# Designing a minibinder against a CGCGG family RiPP protein from Halobacteria

The target is a CGCGG family rSAM-modified RiPP protein from Halobacteria, and the binder is a minibinder of 91 residues. The site poses a mixed problem. Strands offer small hydrophobic patches beside charged and polar groups, while the loops around them carry acids and bases close together. A binder has to cover the greasy parts, pair with the charges, and avoid setting like against like.

Nothing here was measured in a lab: the structures are modelled, and each effect is called from how a structure prediction model scores the interface.

Target sequence: MTTDSRPADHDRETPDSATDRVHDTSWSANLEHPRHAADRDLVVSEAVAAVEHTTAGHHVNLVTHGDHGHPETYLYDALAERFDGVAYEYVEQCGCGGHVTRVYVE

Starting binder sequence: NNLSEEEFRRELLELVEEVMEEARDSDDVNLEKARSLAEEIYEYYFERGIDDEEFEYDIQILLRLMRHIVQNNPEVSESARRRYRRIARNQ

Predicted structure:
């Protein structure tokens, strides 16, 4: 029947993913793929990675999948726990339907 | 459907570059997202040959963003708007 295990090692989780690369300018992290709709913990982990890989003096827009509702209900506590005193604000829901949180990296 | 899939994707990325330049002073978050998506699509699809269902999803997101950008940013030229409409007709 079905393969209960997936070869997760071969997905888009390569070292080259946008959230795993260092960004030395302001950018947007796309966290509204179908895999994100299926996995809110993945949204949080990739959001943290995006902030970790944004160079000081720049911001990252965390565009989270709309199926998880407003990110204040699940994401902001995780950001505050992971990053001491990080500045962020909710910006808007983008034309694509995702919710945009801007995180300012110092 | 007058464009091959590759031609459509290349035309879309060219439109993004044109619109980003025309609206370079705008603070519209859709522009920032479109730029980042276009960079990912270019890097993964055109440079590395990665073509999976998530890139098709990303293309559809980018089209949706461009619709909003064109509609909400008056500095976008009529030439770019016509180009968007032509590209969107092939979907």
């Amino acid at each position: 029947m079905t393969t209960d295990s997936r070869p997760a090692d071969h997905d888009r989780e390569t070292p080259d993913s946008a959230t795993d690369r260092v960004h030395d300018t302001s950018w947007s992290a796309n966290l509204e793929h179908p895999r994100h709709a299926a996995d809110r913990d993945l949204v949080v982990s990739e959001a943290v990675a995006a902030v970790e890989h944004t160079t000081a003096g720049h911001h990252v827009n965390l565009v989270t999948h709309g199926d998880h509702g407003h990110p204040e209900t699940y994401l902001y506590d995780a950001l505050a726990e992971r990053f001491d005193g990080v500045a962020y604000e909710y910006v808007e829901q983008c034309g694509c339907g995702g919710h945009v949180t801007r995180v300012y990296v110092e | 459907n007058n464009l091959s899939e590759e031609e459509f994707r290349r035309e879309l990325l060219e439109l993004v570059e044109e619109v980003m330049e025309e609206a370079r002073d705008s603070d519209d978050v859709n522009l920032e997202k479109a730029r980042s998506l276009a960079e990912e699509i270019y890097e993964y699809y055109f440079e590395r040959g990665i073509d999976d269902e998530e890139f098709e999803y990303d293309i559809q997101i980018l089209l949706r963003l461009m619709r909003h950008i064109v509609q909400n940013n008056p500095e976008v030229s009529e030439s770019a708007r016509r180009r968007y409409r032509r590209i969107a007709r092939n979907q």

The starting binder meets the target mainly through its second and third helices. On helix 2, binder Glu32 pairs with target Arg102 and hydrogen-bonds to target His59 and Asn61, with binder Val29 packed nearby. On helix 3, binder Tyr57 sits over target His33 and Pro34, while binder Ile61 and Leu65 lie near target Cys96. Each candidate below changes the best design so far.

## Tyrosine in place of Glu43, alanine in place of Glu54

This pair of swaps leaves the prediction about level, so the starting design remains the best design so far. On helix 2, Glu43 forms a salt bridge with target Arg21; the tyrosine packs against that arginine instead. On helix 3, Glu54 pairs with target Arg35 and packs on His33, and alanine keeps only a faint touch on His33. Losing two charge pairs might be expected to cost something, but the contacts don't show what offsets it.

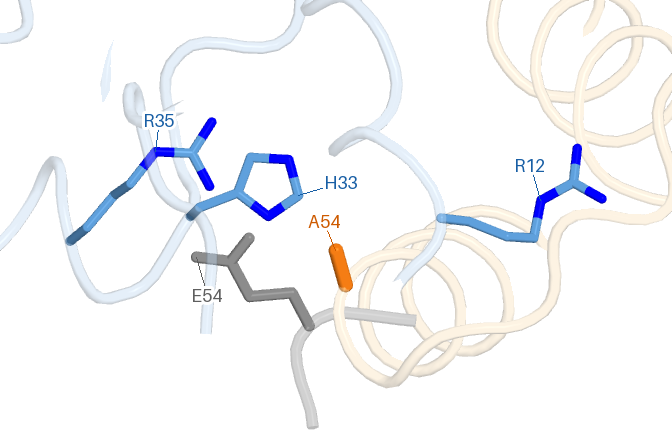
Alanine (orange) in place of the binder's Glu54 (gray), near target Arg12, His33 and Arg35 (blue). Each close-up shows one of several predicted models, with close polar atoms joined by dashes; the text counts only contacts that most of the models share.

## Tyrosine in place of His68

The candidate comes out ahead in the prediction and becomes the best design so far. His68, on helix 3, packs on target Gly95 and hydrogen-bonds to its backbone. Tyrosine keeps the packing but not the hydrogen bond, and binder Leu65 loses its contact with target Cys96. The listed contacts therefore don't account for the gain; a larger aromatic ring over the glycine is one possible reason.

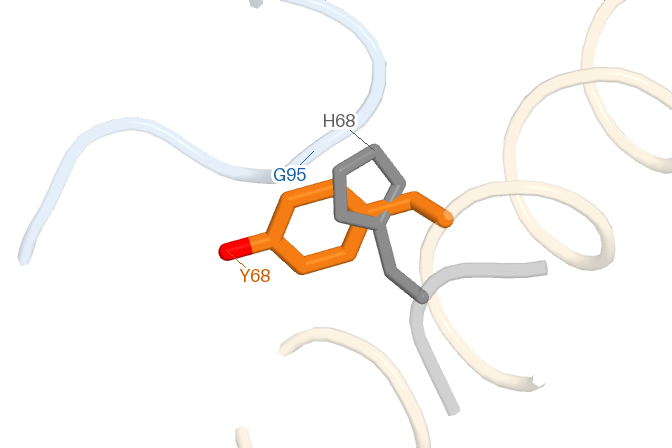
Tyrosine in place of the binder's His68, beside target Gly95.

## Proline in place of Val29

The calculation strongly disfavors this swap, and the best design so far is unchanged. Val29 lies on helix 2 and packs on target Val91, Glu92 and Val100. With proline there, the model finds no reliable placement for the residue. Proline has no backbone NH to give to a helix, so the likely damage is to the helix itself as well as to the packing.

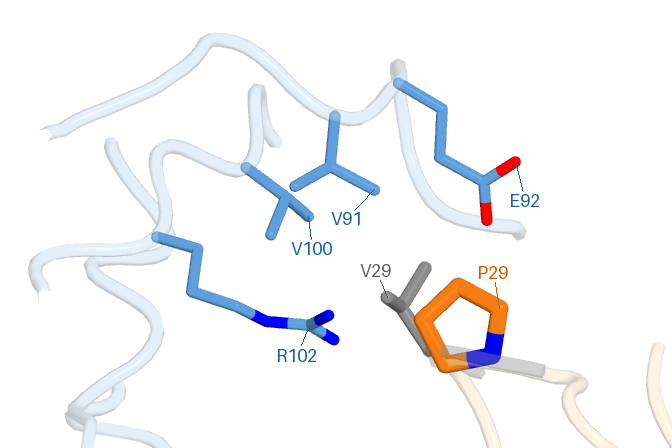
Proline in place of the binder's Val29, near target Val91, Glu92, Val100 and Arg102.

## Leucine in place of Tyr57

Binding is predicted to diminish sharply, and the swap is not carried forward. Tyr57, on helix 3, packs on target His33 and Pro34; leucine holds on to Pro34 alone. Contacts elsewhere go too: binder Val29 leaves target Val91 and Val100, and binder Glu32 loses its salt bridge with target Arg102. Leucine is greasy enough for the proline, but it lacks the aromatic ring that probably suits the histidine.

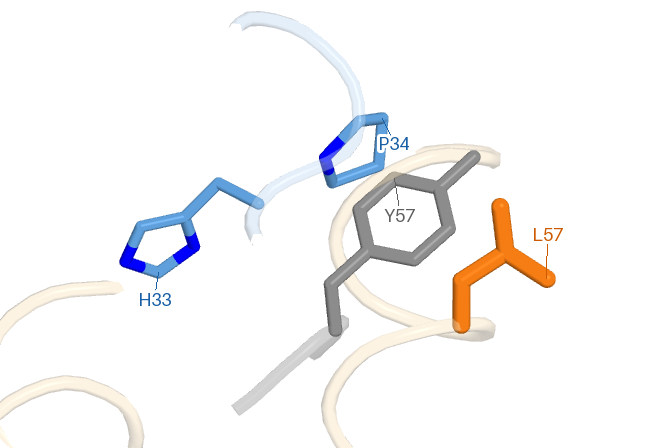
Leucine in place of the binder's Tyr57, near target His33 and Pro34.

## Isoleucine in place of Val29, histidine in place of Tyr57

Together these swaps come out behind in the prediction, and the best design so far stands. Isoleucine still packs on target Glu92 and Val100 and adds Asn61 and Cys94, though it gives up Val91. Histidine at position 57 keeps target Pro34 but loses His33, as leucine did. The smaller, more polar ring may be the weaker partner here, but the pair doesn't separate the two effects.

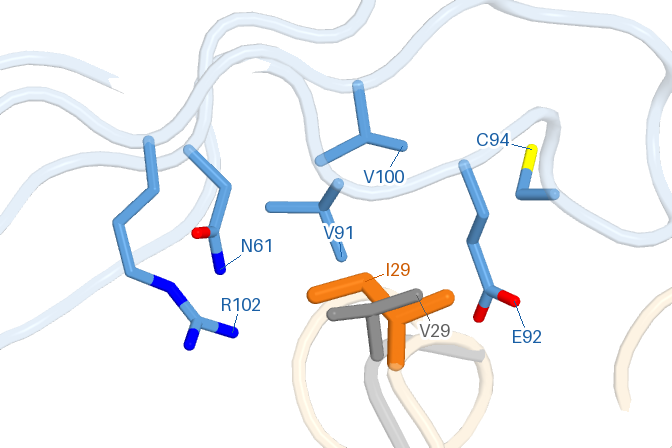
Isoleucine in place of the binder's Val29, near target Asn61, Val91, Glu92, Cys94, Val100 and Arg102.

## Aspartate in place of Glu32, phenylalanine in place of Leu65

This candidate falls far behind in the prediction and is set aside. Binder Glu32 holds target Arg102 in a salt bridge and hydrogen-bonds to His59 and Asn61, while Leu65 only grazes target Gly95 and Cys96. Neither replacement gets a dependable placement in the model. Aspartate keeps the charge on a shorter side chain, which may not reach all three partners; how much phenylalanine adds to the loss is unknown.

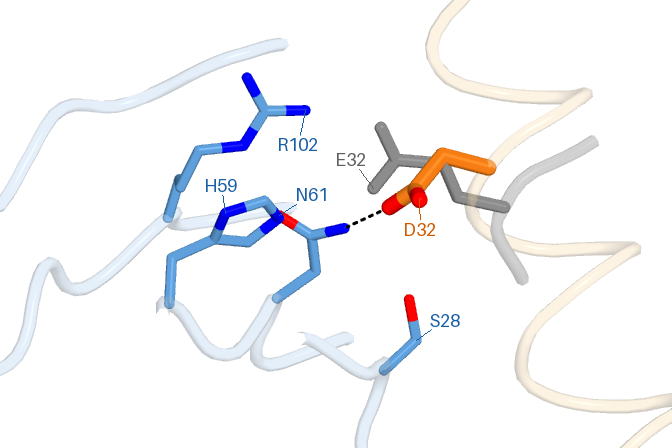
Aspartate in place of the binder's Glu32, near target Ser28, His59, Asn61 and Arg102.

## Arginine in place of Glu40

The calculation favors this swap, which gives a new best design so far. Glu40, on helix 2, packs on target Ala18; arginine hydrogen-bonds to that residue's backbone. Around it, binder Arg48 gains a salt bridge with target Asp20 and Leu65 regains Cys96, while Lys33 loses Cys96 and Tyr44 loses a hydrogen bond to the backbone of Asp16. A positive charge probably suits a loop that carries Asp16 and Asp20 better than a negative one does.

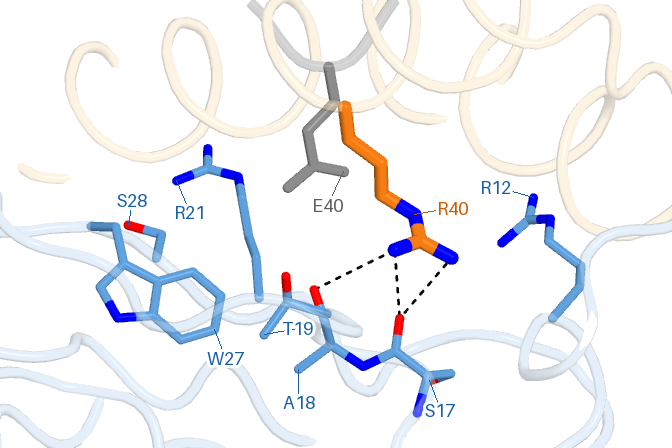
Arginine in place of the binder's Glu40, near target Arg12, Ser17, Ala18, Thr19, Arg21, Trp27 and Ser28.

## Proline in place of Val29, on the updated design

With Arg40 now in place, the same proline is again predicted to diminish binding by a large margin, and the best design so far stays put. Val29 has the same partners as before, target Val91, Glu92 and Val100, and proline again has no settled position. The repeat fits the earlier inference that proline is a poor guest within this helix.

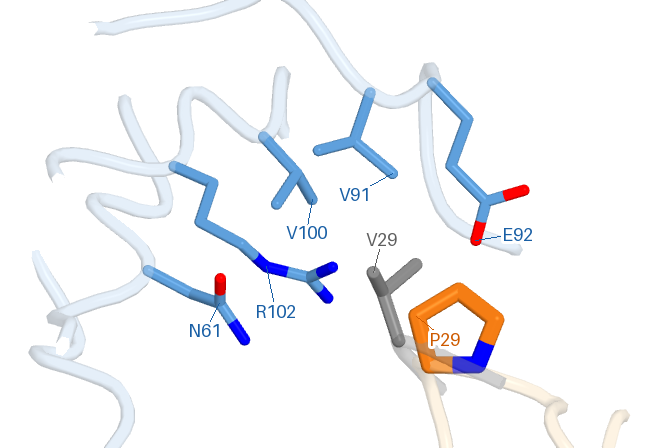
Proline in place of the binder's Val29, near target Asn61, Val91, Glu92, Val100 and Arg102.

## Tyrosine in place of Arg40, arginine in place of Glu54

This double swap is strongly disfavored by the calculation and goes no further. Arg40 gives up its hydrogen bond to the backbone of target Ala18, and Glu54 its salt bridge with target Arg35 and its packing on His33. The model places neither new side chain with confidence. Arginine at position 54 would put positive charge near target Arg35, a likely source of repulsion, though the share owed to each swap can't be told.

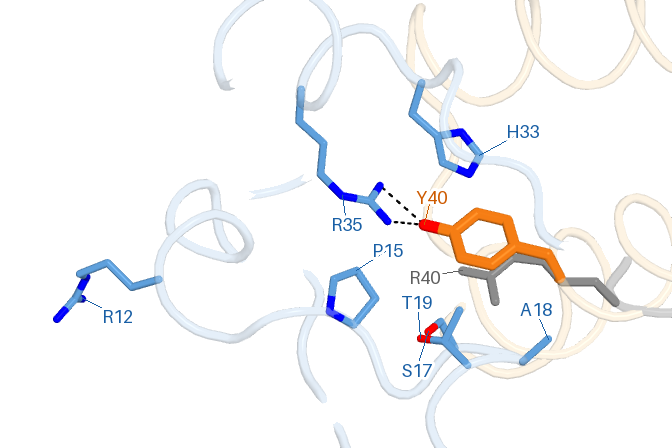
Tyrosine in place of the binder's Arg40, near target Arg12, Pro15, Ser17, Ala18, Thr19, His33 and Arg35.

## Histidine in place of Lys33, tryptophan in place of Tyr44

The pair is predicted to boost binding, and both swaps join the best design so far. On helix 2, Lys33 forms a salt bridge with target Glu32 and packs on Val63 and Cys94. Histidine hydrogen-bonds to that glutamate and packs on target Ser28, Asn30 and Val63. Tyr44 merely brushes target Thr19 and Asp20, whereas tryptophan packs on Pro15 and Asp20. Its large aromatic surface plausibly suits the proline, but the gain belongs to the pair. Binder Asn30 also picks up a hydrogen bond to target Glu92, while Arg48 loses its salt bridge with Asp20.

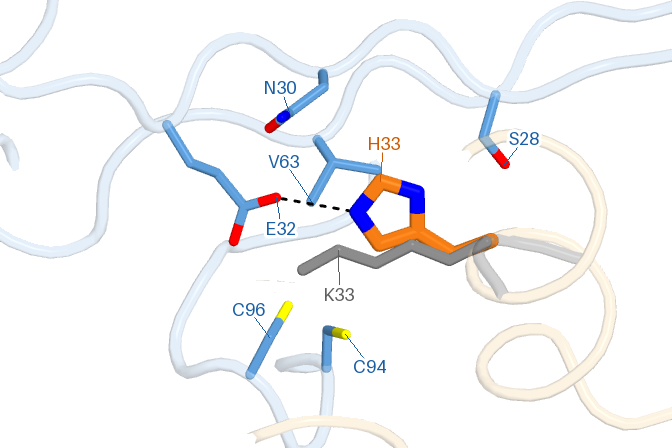
Histidine in place of the binder's Lys33, near target Ser28, Asn30, Glu32, Val63, Cys94 and Cys96.

## Methionine in place of Asn30, histidine in place of Tyr68

This candidate comes out behind in the prediction, leaving the best design so far as it was. Binder Asn30, on helix 2, hydrogen-bonds to target Glu92 and to the backbone of Gly95. Methionine can only pack, here on Glu92 and Cys94. At position 68, histidine keeps no lasting contact with target Gly95. Swapping a polar side chain for a greasy one beside a glutamate is a likely part of the cost.

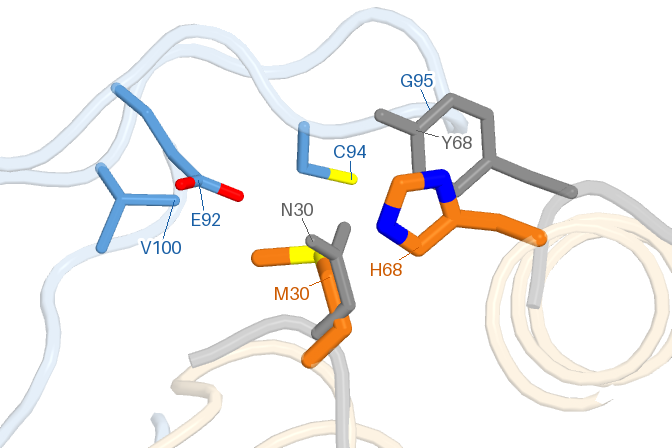
Methionine in place of the binder's Asn30 and histidine in place of its Tyr68, near target Glu92, Cys94, Gly95 and Val100.

## Asparagine in place of Glu54, valine in place of Arg64

Binding is predicted to drop steeply with these two swaps, and neither is kept. Glu54 now pairs with target Arg35, hydrogen-bonds to His33 and packs on Arg12; asparagine only packs on His33. Arg64, also on helix 3, hydrogen-bonds to the backbone of target Cys96, and valine can do no more than skim Gly95 and Cys96. The lost charge and the lost hydrogen bond may both matter, and the pair leaves them tangled.

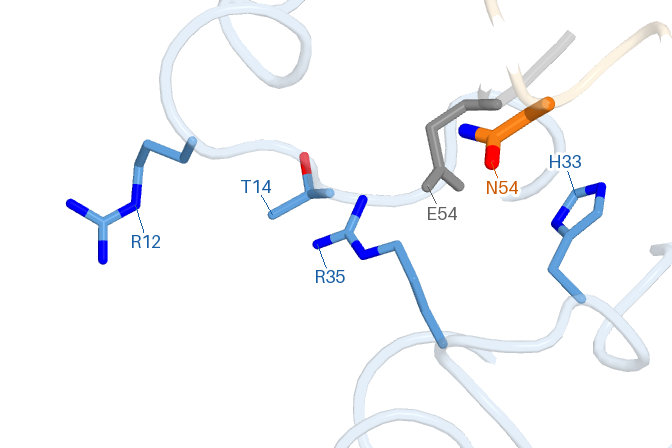
Asparagine in place of the binder's Glu54, near target Arg12, Thr14, His33 and Arg35.

## Histidine in place of Arg40, threonine in place of Tyr68

The prediction barely moves, and the best design so far is retained. Arg40 now forms a salt bridge with target Asp20, hydrogen-bonds to the backbone of Pro15 and packs on Ser17. Histidine keeps a hydrogen bond to Asp20 and packs on Pro15 and Ser17. Threonine still packs on target Gly95. Much of the local contact survives both swaps, which may be why so little changes.

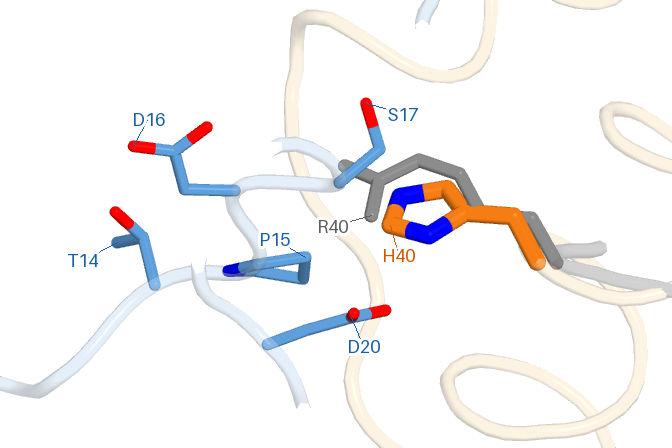
Histidine in place of the binder's Arg40, near target Thr14, Pro15, Asp16, Ser17 and Asp20.

## Glycine in place of Tyr57, serine in place of Tyr68

The calculation disfavors this pair, so the design carried forward is the same. Glycine has no side chain to pack on target His33 and Pro34, and the contact disappears. Serine scarcely meets target Gly95. Both swaps strip away aromatic surface, a reasonable explanation for the loss, though not one that can be divided between them.

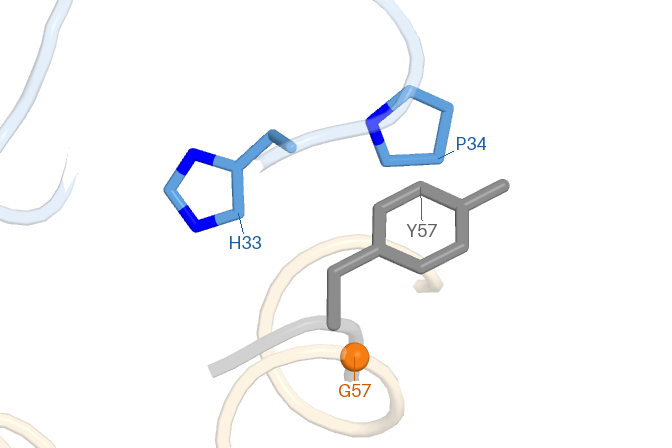
Glycine in place of the binder's Tyr57, near target His33 and Pro34.

## Alanine in place of Ile61

On its own, this swap is predicted to diminish binding, and the best design so far keeps its isoleucine. Ile61, on helix 3, packs on target Glu32 and Cys96. Alanine leaves just a light touch on target Asn30, and binder Val29 also loses Val100. The smaller side chain probably leaves hydrophobic surface uncovered.

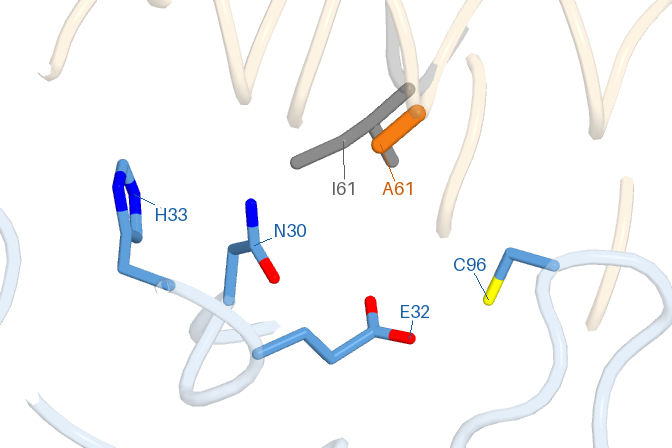
Alanine in place of the binder's Ile61, near target Asn30, Glu32, His33 and Cys96.

## Arginine in place of Asn30

This single swap also lands behind in the prediction and is dropped. Arginine gains a salt bridge with target Glu92 but loses the hydrogen bond to the backbone of Gly95. Meanwhile binder Val29 gives up Val91 and Val100, and Arg40 its salt bridge with Asp20. The bulkier side chain may disturb its neighbors, so matching the glutamate's charge isn't enough.

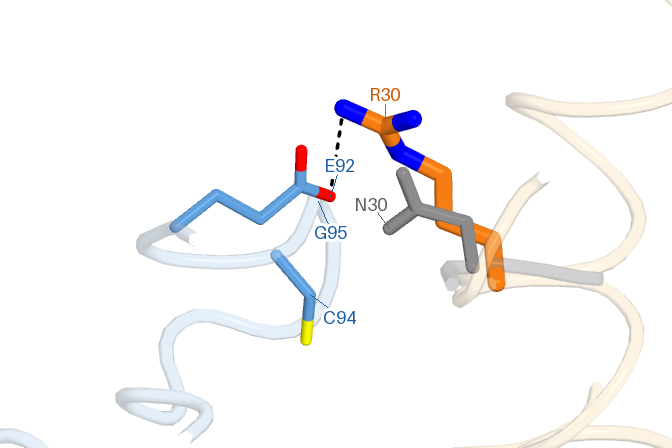
Arginine in place of the binder's Asn30, near target Glu92, Cys94 and Gly95.

## Aspartate in place of Glu32, glutamine in place of Arg40

The pair is predicted to weaken binding severely, and the best design so far is left intact. Aspartate keeps the salt bridge with target Arg102 but loses the hydrogen bonds to His59 and Asn61. Glutamine packs on Ala18 and hydrogen-bonds to the backbone of Ser28, without the salt bridge to Asp20. A shorter acid and a missing positive charge are both plausible causes.

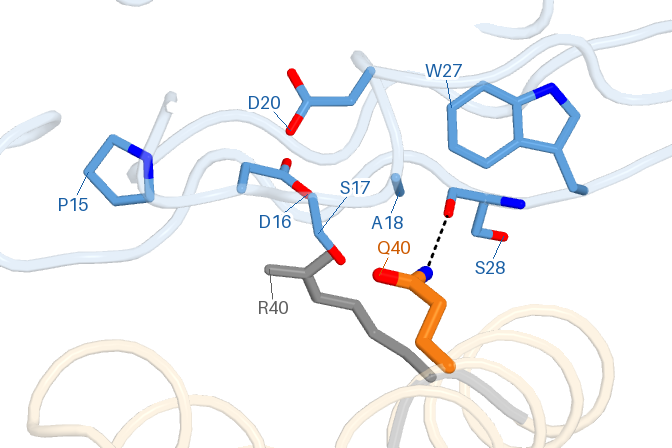
Glutamine in place of the binder's Arg40, near target Pro15, Asp16, Ser17, Ala18, Asp20, Trp27 and Ser28.

## The best design overall

The best design overall carries four changes from the start: histidine at position 33, arginine at 40, tryptophan at 44 and tyrosine at 68. It comes out far ahead of the starting design in the prediction, with a confidently modelled interface.

Final binder sequence: NNLSEEEFRRELLELVEEVMEEARDSDDVNLEHARSLAERIYEWYFERGIDDEEFEYDIQILLRLMRYIVQNNPEVSESARRRYRRIARNQ

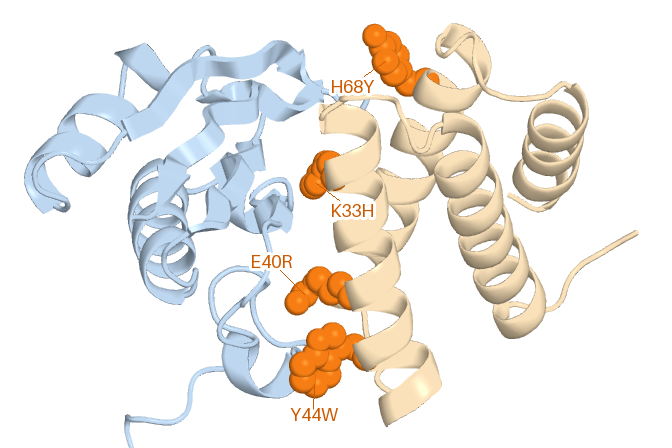
The whole final complex, with the target in pale blue, the binder in pale orange, and side chains that differ from the start as orange spheres.

## What this target wants from a binder

On helix 2, the predictions favor glutamate at position 32, facing target Arg102, His59 and Asn61. Aspartate falls far behind both times, though always alongside another swap. Position 29 favors valine against the target's Val91 and Val100, and proline should be avoided. Isoleucine was tried only in a losing pair, so it remains open. Position 30 favors asparagine, which serves both Glu92 and the backbone of Gly95; arginine alone loses ground, as does methionine in a pair.

Near the acidic loop, arginine at position 40 is favored over glutamate. Histidine may be tolerated, while tyrosine and glutamine appear only in pairs that do badly. Histidine at 33 and tryptophan at 44 are favored together, so their separate worth is unknown.

On helix 3, position 57 favors tyrosine over target His33 and Pro34: leucine fails alone, and histidine and glycine sit in losing pairs. Position 61 favors isoleucine over alanine. Tyrosine at 68 is favored over histidine, yet threonine is part of a pair that comes out level, so the need for an aromatic ring there is uncertain. Glutamate at 54 has a sensible partner in target Arg35, but the evidence is mixed: alanine passes in one pair, while asparagine and arginine belong to pairs that fall far behind.

Overall, the predictions favor aromatic and branched hydrophobic side chains over the exposed greasy patches, acids facing Arg102 and probably Arg35, and a positive charge near Asp20. They warn against proline in helix 2, and against trading a well-matched side chain for one that meets only part of its surroundings.